# Designing a nanobody against Altered inheritance of mitochondria protein 1

The target is Altered inheritance of mitochondria protein 1 from Saccharomycetales, or possibly one domain of it.

Target sequence: MFRSLARKLPQARLGRRFLSSDMDEYETMIYKKLAQELEPSNLSVRDISGGCGSMFAINIESPKFKGLPMIKQHRLVNELLKDEIAKWHGLQLKTKAKK

Starting nanobody, numbered sequentially along the chain: DVQLVESGGGLVQAGGSLRLSCAASGFTFSDYFMYWGRQAPGKGREWVSGIDPVGDRPAYASSVKGRFTISRDNAKNTLYLQMNNLKPEDTALYYCVKTRDESVQYIGIFDEDDYWGQGTQVTVSS

Structure prediction before any mutation:
Amino acid sequence: MFRSLARKLPQARLGRRFLSSDMDEYETMIYKKLAQELEPSNLSVRDISGGCGSMFAINIESPKFKGLPMIKQHRLVNELLKDEIAKWHGLQLKTKAKK
Amino acid sequence: DVQLVESGGGLVQAGGSLRLSCAASGFTFSDYFMYWGRQAPGKGREWVSGIDPVGDRPAYASSVKGRFTISRDNAKNTLYLQMNNLKPEDTALYYCVKTRDESVQYIGIFDEDDYWGQGTQVTVSS
């Protein structure tokens, strides 16, 4: 059962909201940093540690990844977020180049 | 077929060391994140350590940091785990794990749908 927000979740909305009440301030900070630097066509940042800010799932599709092998795509994100990732206990990172 | 064959486990006294190996075949080893998982008797699976495709960025669970060292040799398609200062709590079946999708990097967490080897038993006596 979701906390209070889940009981009112609108069915017609997209699965992701820009700087919305569905992300906490820290998730939003991470999201903005990636959005600004990598100009993604698709981006999701989720705290998967139950709100503790220590485990994240990140999915990012970006034209900045075009022509890069997968390890270099991951490296771009890892270097951009190196200080944050050093404090986290877990990360699931999925990258995709824009078609 | 993806095959992951772990070896190097055994019985060791507390404070001792073991080196685990995982021979990989059936995929392009150098394209994938690899990690070690473990399962102690009566417990769920636990992420232990992971390493990026080139071997530059090891990561460790807090319970093993400073004692375990992950490495890989892409020329030999082999993943390693050097385990030092072993404790009875490290007793477990240790698994070599390949991520299902080369586009995904895992640190500190795992997906049970990844490819897991059969495991090698490590038993640490007090």
């Amino acid at each position: 059962m979701f906390r209070s927000l889940a009981r009112k979740l609108p069915q017609a909305r997209l699965g992701r909201r820009f700087l919305s009440s569905d992300m906490d301030e820290y998730e939003t900070m991470i999201y903005k940093k990636l959005a600004q630097e990598l100009e993604p066509s698709n981006l999701s940042v989720r705290d998967i540690s139950g709100g503790c800010g220590s485990m994240f799932a990140i999915n990012i599709e970006s034209p900045k990844f075009k022509g890069l092998p997968m390890i270099k795509q991951h490296r771009l994100v890892n270097e951009l977020l190196k200080d944050e990732i050093a404090k986290w206990h877990g990360l699931q990172l999925k990258t995709k180049a824009k078609k | 077929d993806v095959q992951l064959v772990e070896s190097g486990g055994g019985l060791v006294q507390a404070g001792g060391s073991l080196r685990l190996s995982c021979a990989a075949s059936g995929f392009t080893f150098s394209d994938y994140f690899m990690y070690w998982g473990r399962q102690a008797p009566g417990k769920g699976r636990e992420w232990v350590s992971g390493i990026d495709p080139v071997g530059d960025r090891p990561a460790y669970a807090s319970s093993v940091k400073g004692r375990f060292t992950i490495s890989r040799d892409n020329a030999k398609n082999t993943l390693y785990l050097q385990m030092n200062n072993l404790k009875p709590e490290d007793t477990a079946l240790y698994y070599c794990v390949k991520t299902r999708d080369e586009s995904v990097q895992y640190i500190g967490i795992f997906d049970e749908d990844d490819y897991w080897g059969q495991g090698t038993q490590v038993t640490v006596s007090s």

All structures and outcomes here are computed predictions, and none has been checked by experiment.

## 1. What does G108I do in CDR3?

Prediction: It ranks worse than the starting design, which remains the current lead. The binder's glycine only grazes target H89 and G90, and with isoleucine the model cannot place the binder reliably. The loop may need glycine's small size or backbone freedom here.

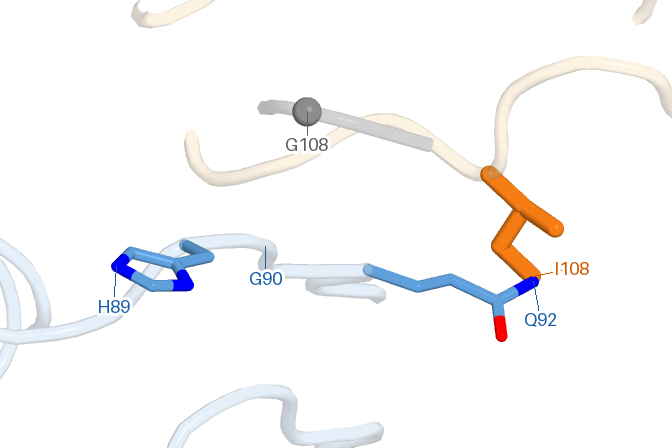
G108I overlaid on the earlier pose near H89, G90 and Q92, with the old side chain gray, the new one orange and target residues blue. In every panel, a dashed line is a polar contact in that particular model; some don't hold up in repeat predictions, and the text doesn't count them.

## 2. How does Y106R/I109F fare in CDR3?

Prediction: The pair brings a gain and becomes the current lead. Binder R106 keeps tyrosine's hydrogen bond to target Q92, though not its packing. F109 retains isoleucine's contacts with target L91 and Q92 and also reaches I48, M55 and G90, a largely nonpolar patch that plausibly suits a ring. Binder Q105 loses its packing against target H74 and L93. This trial cannot divide the credit between the edits.

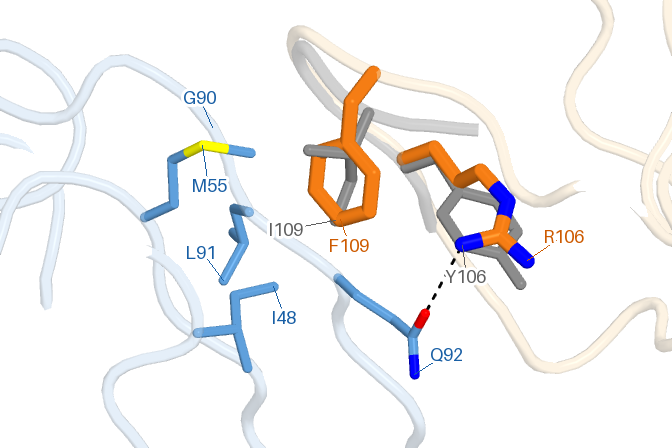
Y106R/I109F with target I48, M55, G90, L91 and Q92.

## 3. What follows from Q105M in CDR3?

Prediction: A large loss follows, and the edit is dropped. Binder Q105 hydrogen-bonds to target N78 and pairs its backbone with L93 on a target strand. Methionine leaves the binding pose uncertain, suggesting that glutamine's polar amide helps anchor the loop.

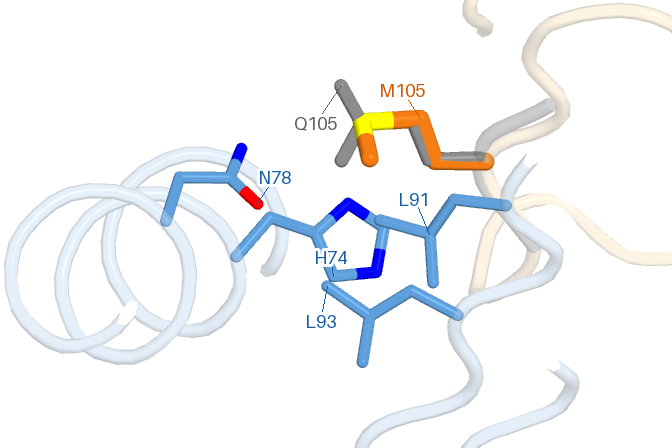
Q105M with target H74, N78, L91 and L93.

## 4. What happens with R57D in CDR2?

Prediction: The design ranks far better and becomes the current lead. Binder R57 forms a salt bridge with target E79 but lies against the equally positive R75. Aspartate makes no lasting target contact, so the gain probably comes from relieving repulsion, even at the price of a salt bridge.

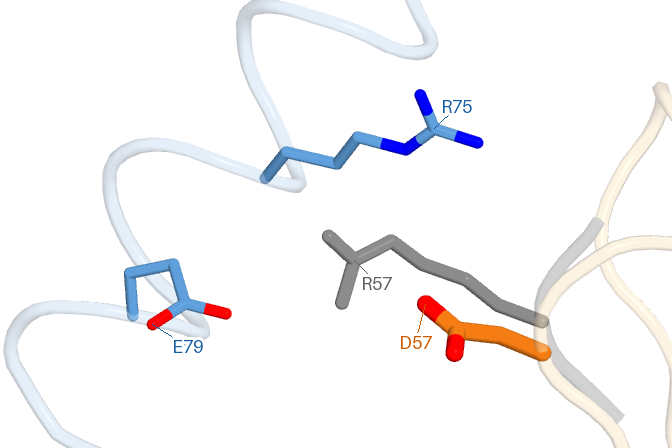
R57D with target R75 and E79.

## 5. How does F33Y/E102P compare?

Prediction: It ranks better, and both edits carry forward. In CDR1, tyrosine keeps phenylalanine's contact with H74 on the target helix and adds a hydrogen bond to it. In CDR3, position 102 only brushes target M70 before and after. The new bond is a plausible cause, but proline could also help by stiffening the loop.

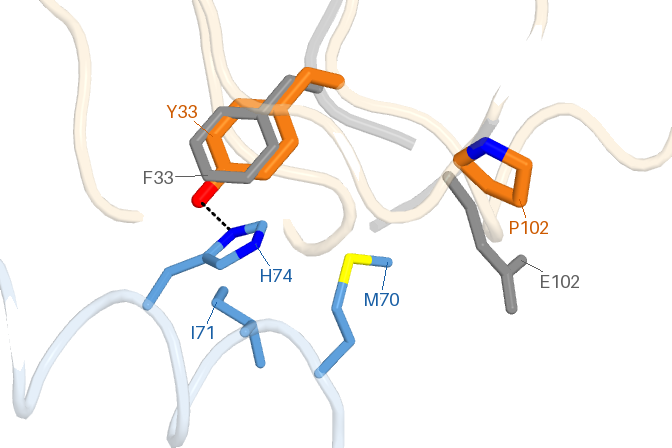
F33Y/E102P with target M70, I71 and H74.

## 6. What does D56R do in CDR2?

Prediction: The ranking is essentially unchanged, so the current lead stays. The salt bridge from binder D56 to target R75 gives way to contact between two arginines, and binder D52 loses its bridge to R75 too. The contacts do not explain why a like charge is tolerated here when removing one at binder position 57 helps.

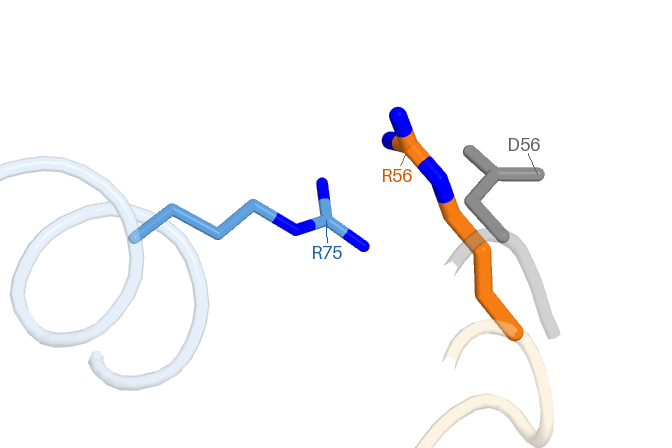
D56R with target R75.

## 7. How does D52E/S103G fare?

Prediction: The pair ranks far worse and is discarded. In CDR2, E52 preserves aspartate's packing against target I71 and salt bridge with R75. In CDR3, G103 keeps the backbone hydrogen bond to target H74 but loses serine's contact with M70, while binder D101 loses its bridge to target K94. A looser CDR3 could be responsible, though neither edit is tested alone.

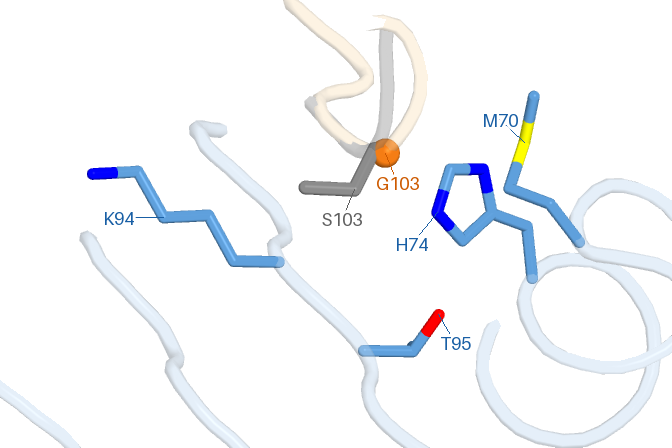
S103G with target M70, H74, K94 and T95.

## 8. What comes of Y33Q in CDR1?

Prediction: The result is a loss, and Y33 stays. Glutamine still hydrogen-bonds to target H74 but no longer rests against it. A polar group alone apparently cannot replace tyrosine's ring.

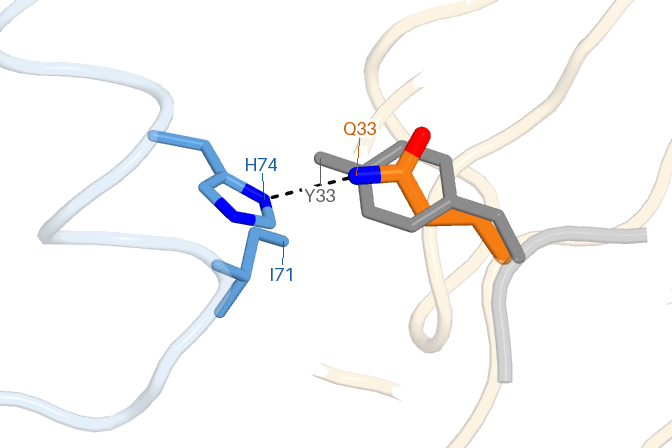
Y33Q with target I71 and H74.

## 9. What does F109I do in CDR3?

Prediction: It ranks about level with the current lead, which keeps F109. Isoleucine holds on to target M55, G90 and L91 while giving up I48 and Q92. The ring's extra reach thus seems dispensable, hinting that Y106R may have contributed to the gain in trial 2.

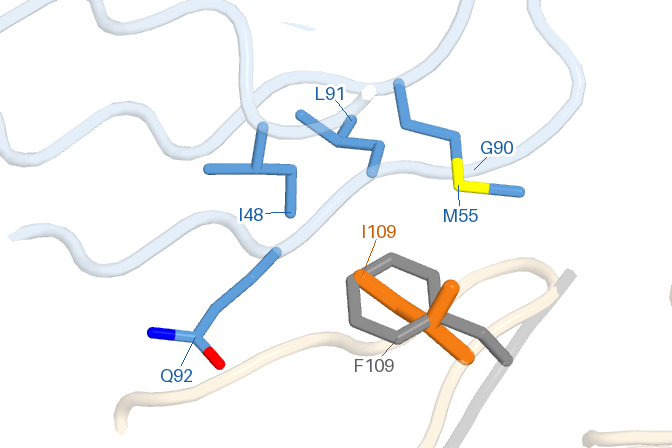
F109I with target I48, M55, G90, L91 and Q92.

## 10. How does S103Q/F109W compare in CDR3?

Prediction: This is a large loss, and neither edit is kept. Binder Q103 retains serine's contacts with target M70 and H74 and adds K94. W109 covers much the same patch as phenylalanine but misses target L91. Binder P53 also gains contact with target M70. Either larger side chain might shift the loop unfavorably, despite the added contacts.

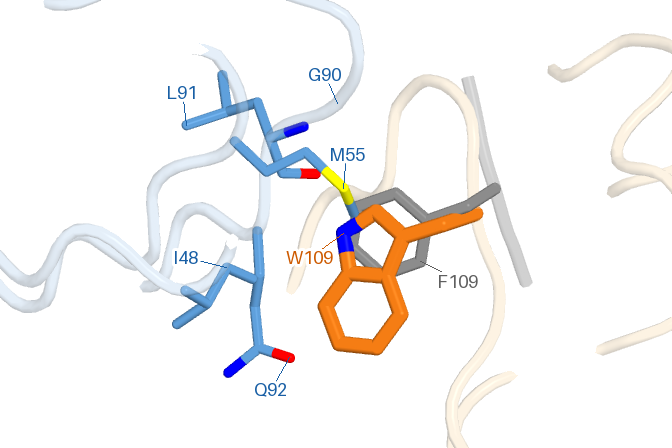
F109W with target I48, M55, G90, L91 and Q92.

## 11. What happens with D52I/D101W?

Prediction: The variant ranks far worse and is set aside. In the current lead, binder D52 in CDR2 touches target I71 and forms a salt bridge with R75, while D101 in CDR3 bridges to target K94. With both replaced by hydrophobic residues, no dependable pose emerges. Lost charge pairing or added bulk at either site could be the cause.

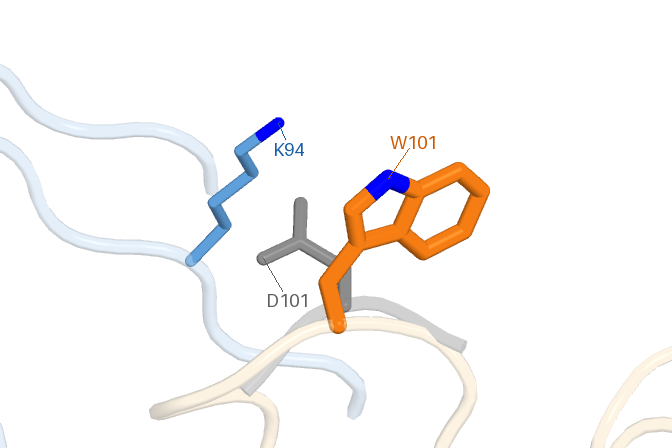
D101W overlaid on the earlier pose, beside target K94.

## 12. What does Y33K do in CDR1?

Prediction: It produces a large loss, so tyrosine remains. Lysine lies against target H74 without hydrogen-bonding to it, and a new backbone bond between binder S103 and target T95 does not compensate. Phenylalanine also lacks the bond to H74, so losing the ring or adding positive charge probably contributes.

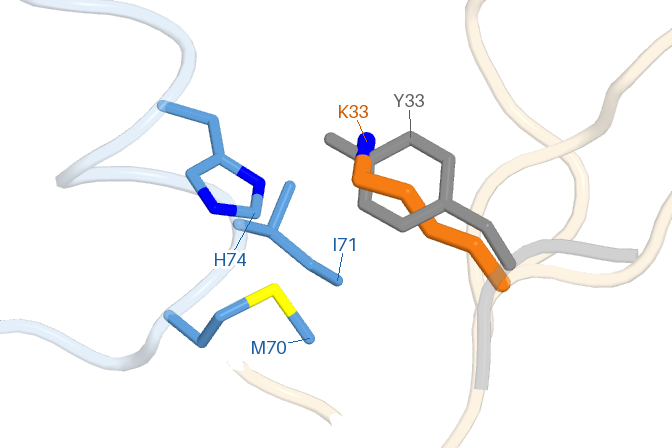
Y33K with target M70, I71 and H74.

## 13. How does D56S fare in CDR2?

Prediction: The ranking holds steady, and D56 is retained. Serine trades the salt bridge with target R75 for a hydrogen bond. Binder D52 loses its own bridge to R75, while binder P53 gains contact with target M70. Together with D56R, this suggests that these bridges are not essential.

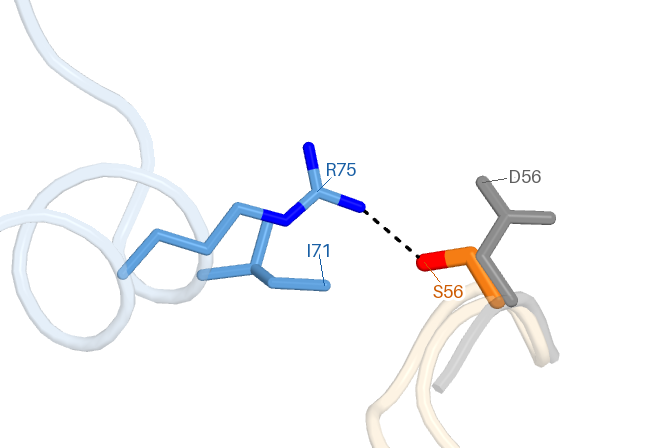
D56S with target I71 and R75.

## 14. What follows from Q105L/I107W in CDR3?

Prediction: The pair ranks far worse and is dropped. In the current lead, binder Q105 touches target H74, hydrogen-bonds to N78 and pairs with the L93 backbone. Binder I107 pairs with target L91 and nestles against it. The variant has no trustworthy pose, perhaps because leucine lacks the amide, tryptophan crowds the strand, or both.

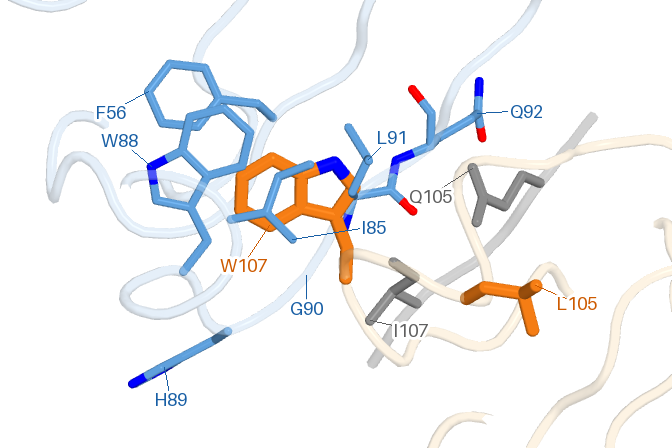
Q105L/I107W overlaid on the earlier pose near target I85, W88, H89, G90, L91 and Q92.

## 15. How does D31G/F109S compare?

Prediction: A loss results, leaving the current lead in place. Position 31 in CDR1 only skims target M70 either way. In CDR3, S109 exchanges phenylalanine's broad nonpolar contact for hydrogen bonds to target Q92. Binder R106 gains packing against Q92, and binder D56 loses its bridge to target R75. Uncovering the nonpolar patch is a likely cost, though D31G may contribute.

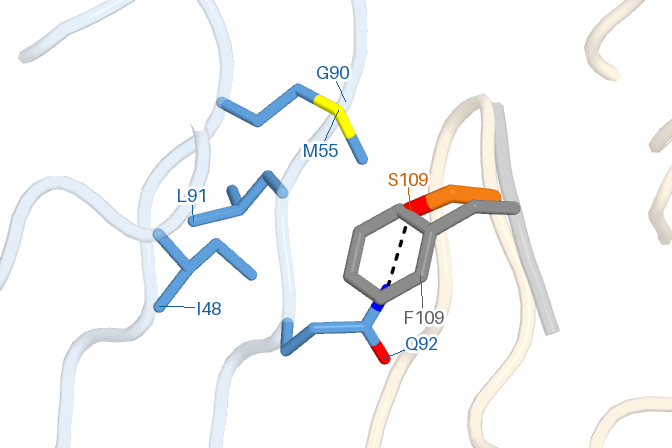
F109S with target I48, M55, G90, L91 and Q92.

## 16. What happens with D56K/Q105H?

Prediction: It ranks far worse, and neither edit survives. In CDR2, K56 hardly meets target R75, and the bridges from binder positions 52 and 56 disappear. In CDR3, H105 keeps backbone pairing with target L93 but loses H74 and N78, while binder V104 gains contact with target Q92. Since position 56 tolerates arginine and serine, Q105H is the likelier cause.

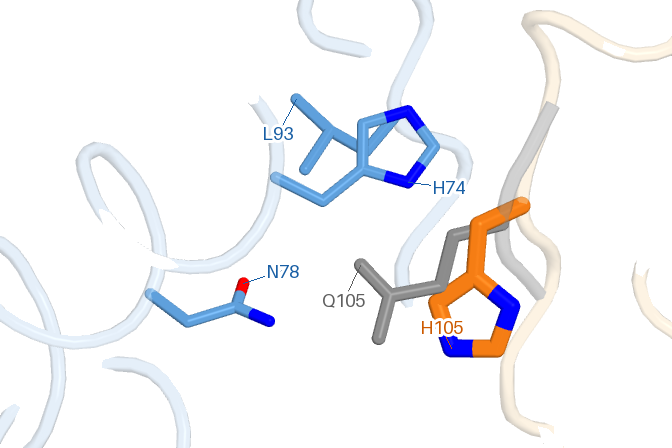
Q105H with target H74, N78 and L93.

## 17. What comes of D57E/P102D?

Prediction: The design ranks worse and is not kept. In CDR2, the longer E57 reaches target R75 and forms a salt bridge that aspartate does not. In CDR3, position 102 stays at the fringe of target M70, but binder D101 loses its bridge to target K94. Removing proline may loosen the loop, though the edits' effects cannot be separated.

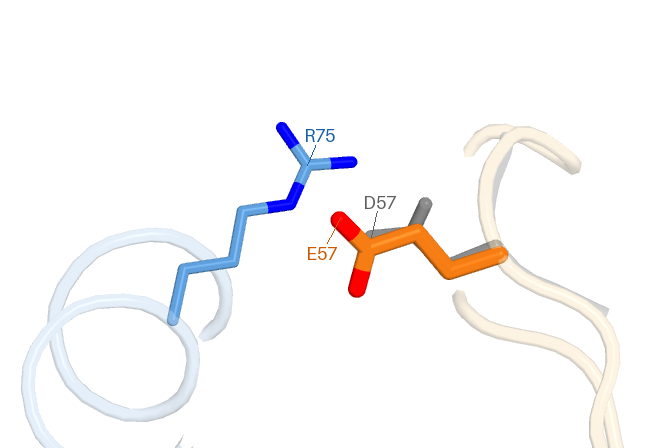
D57E with target R75.

## 18. How does D101W/Q105Y fare in CDR3?

Prediction: The loss is large, and the current lead stands. Binder W101 gives up the bridge to target K94 and finds no stable partner. Y105 lies against target H74 and L93 and keeps the backbone pairing, but loses the hydrogen bond to N78. Binder S103 gains a backbone bond to target T95. The added contacts apparently cannot replace the lost polar side-chain interactions.

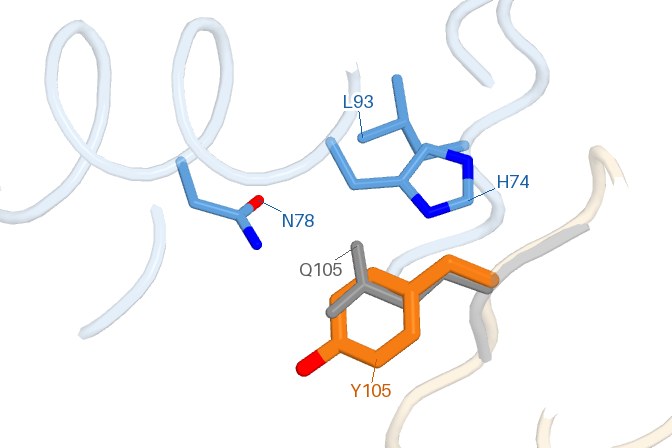
Q105Y with target H74, N78 and L93.

## 19. What does P102A/I107D do in CDR3?

Prediction: It ranks far worse and is discarded. Binder A102, like proline, makes only glancing contact with target M70. D107 keeps the backbone bond to target L91 but loses isoleucine's packing there, while binder V104 gains contact with target Q92. A charge beside nonpolar L91 is probably unfavorable, although losing proline may also matter.

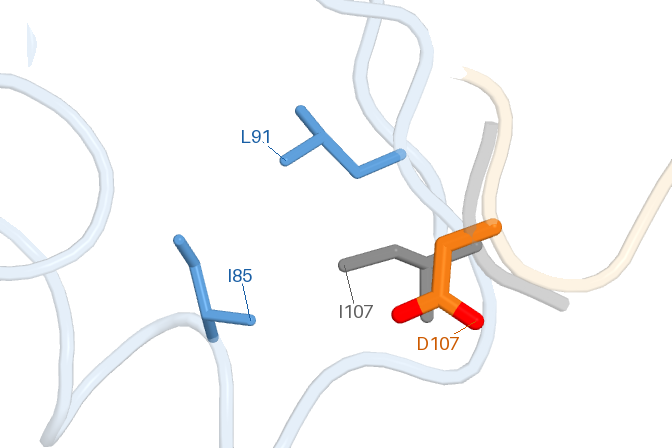
I107D with target I85 and L91.

## The best design and what this target wants

The best design comes from trial 5 and carries F33Y/R57D/E102P/Y106R/I109F. It ranks far better than the start, and its predicted interface is moderately confident.

Final sequence: DVQLVESGGGLVQAGGSLRLSCAASGFTFSDYYMYWGRQAPGKGREWVSGIDPVGDDPAYASSVKGRFTISRDNAKNTLYLQMNNLKPEDTALYYCVKTRDPSVQRIGFFDEDDYWGQGTQVTVSS

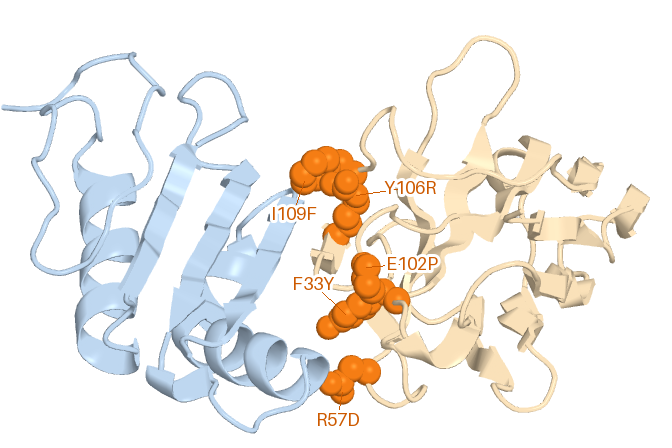
The final complex, with the target pale blue, the binder pale orange and side chains that differ from the start as orange spheres.

The predictions favor a CDR3 that pairs its backbone with target L91 and L93. Binder position 105 is best left as glutamine, whose amide reaches target N78. Nonpolar side chains suit binder positions 107 and 109: isoleucine against target L91, and phenylalanine or isoleucine over M55, G90 and L91. The favored loop also has R106 bonding to target Q92, D101 pairing with target K94, P102 and S103 near target M70, and glycine at 108, though among these only G108 is tested alone.

Against the target helix, the predictions favor tyrosine at binder position 33, offering H74 both a ring and a hydrogen bond. Near target R75, they favor aspartate over arginine at binder position 57, while position 56 is permissive.

They argue against replacing binder Q105 or G108 and against glutamine or lysine at 33. More tentatively, since the evidence comes from paired edits, they disfavor tryptophan at 101, 107 or 109, aspartate at 107 and serine at 109.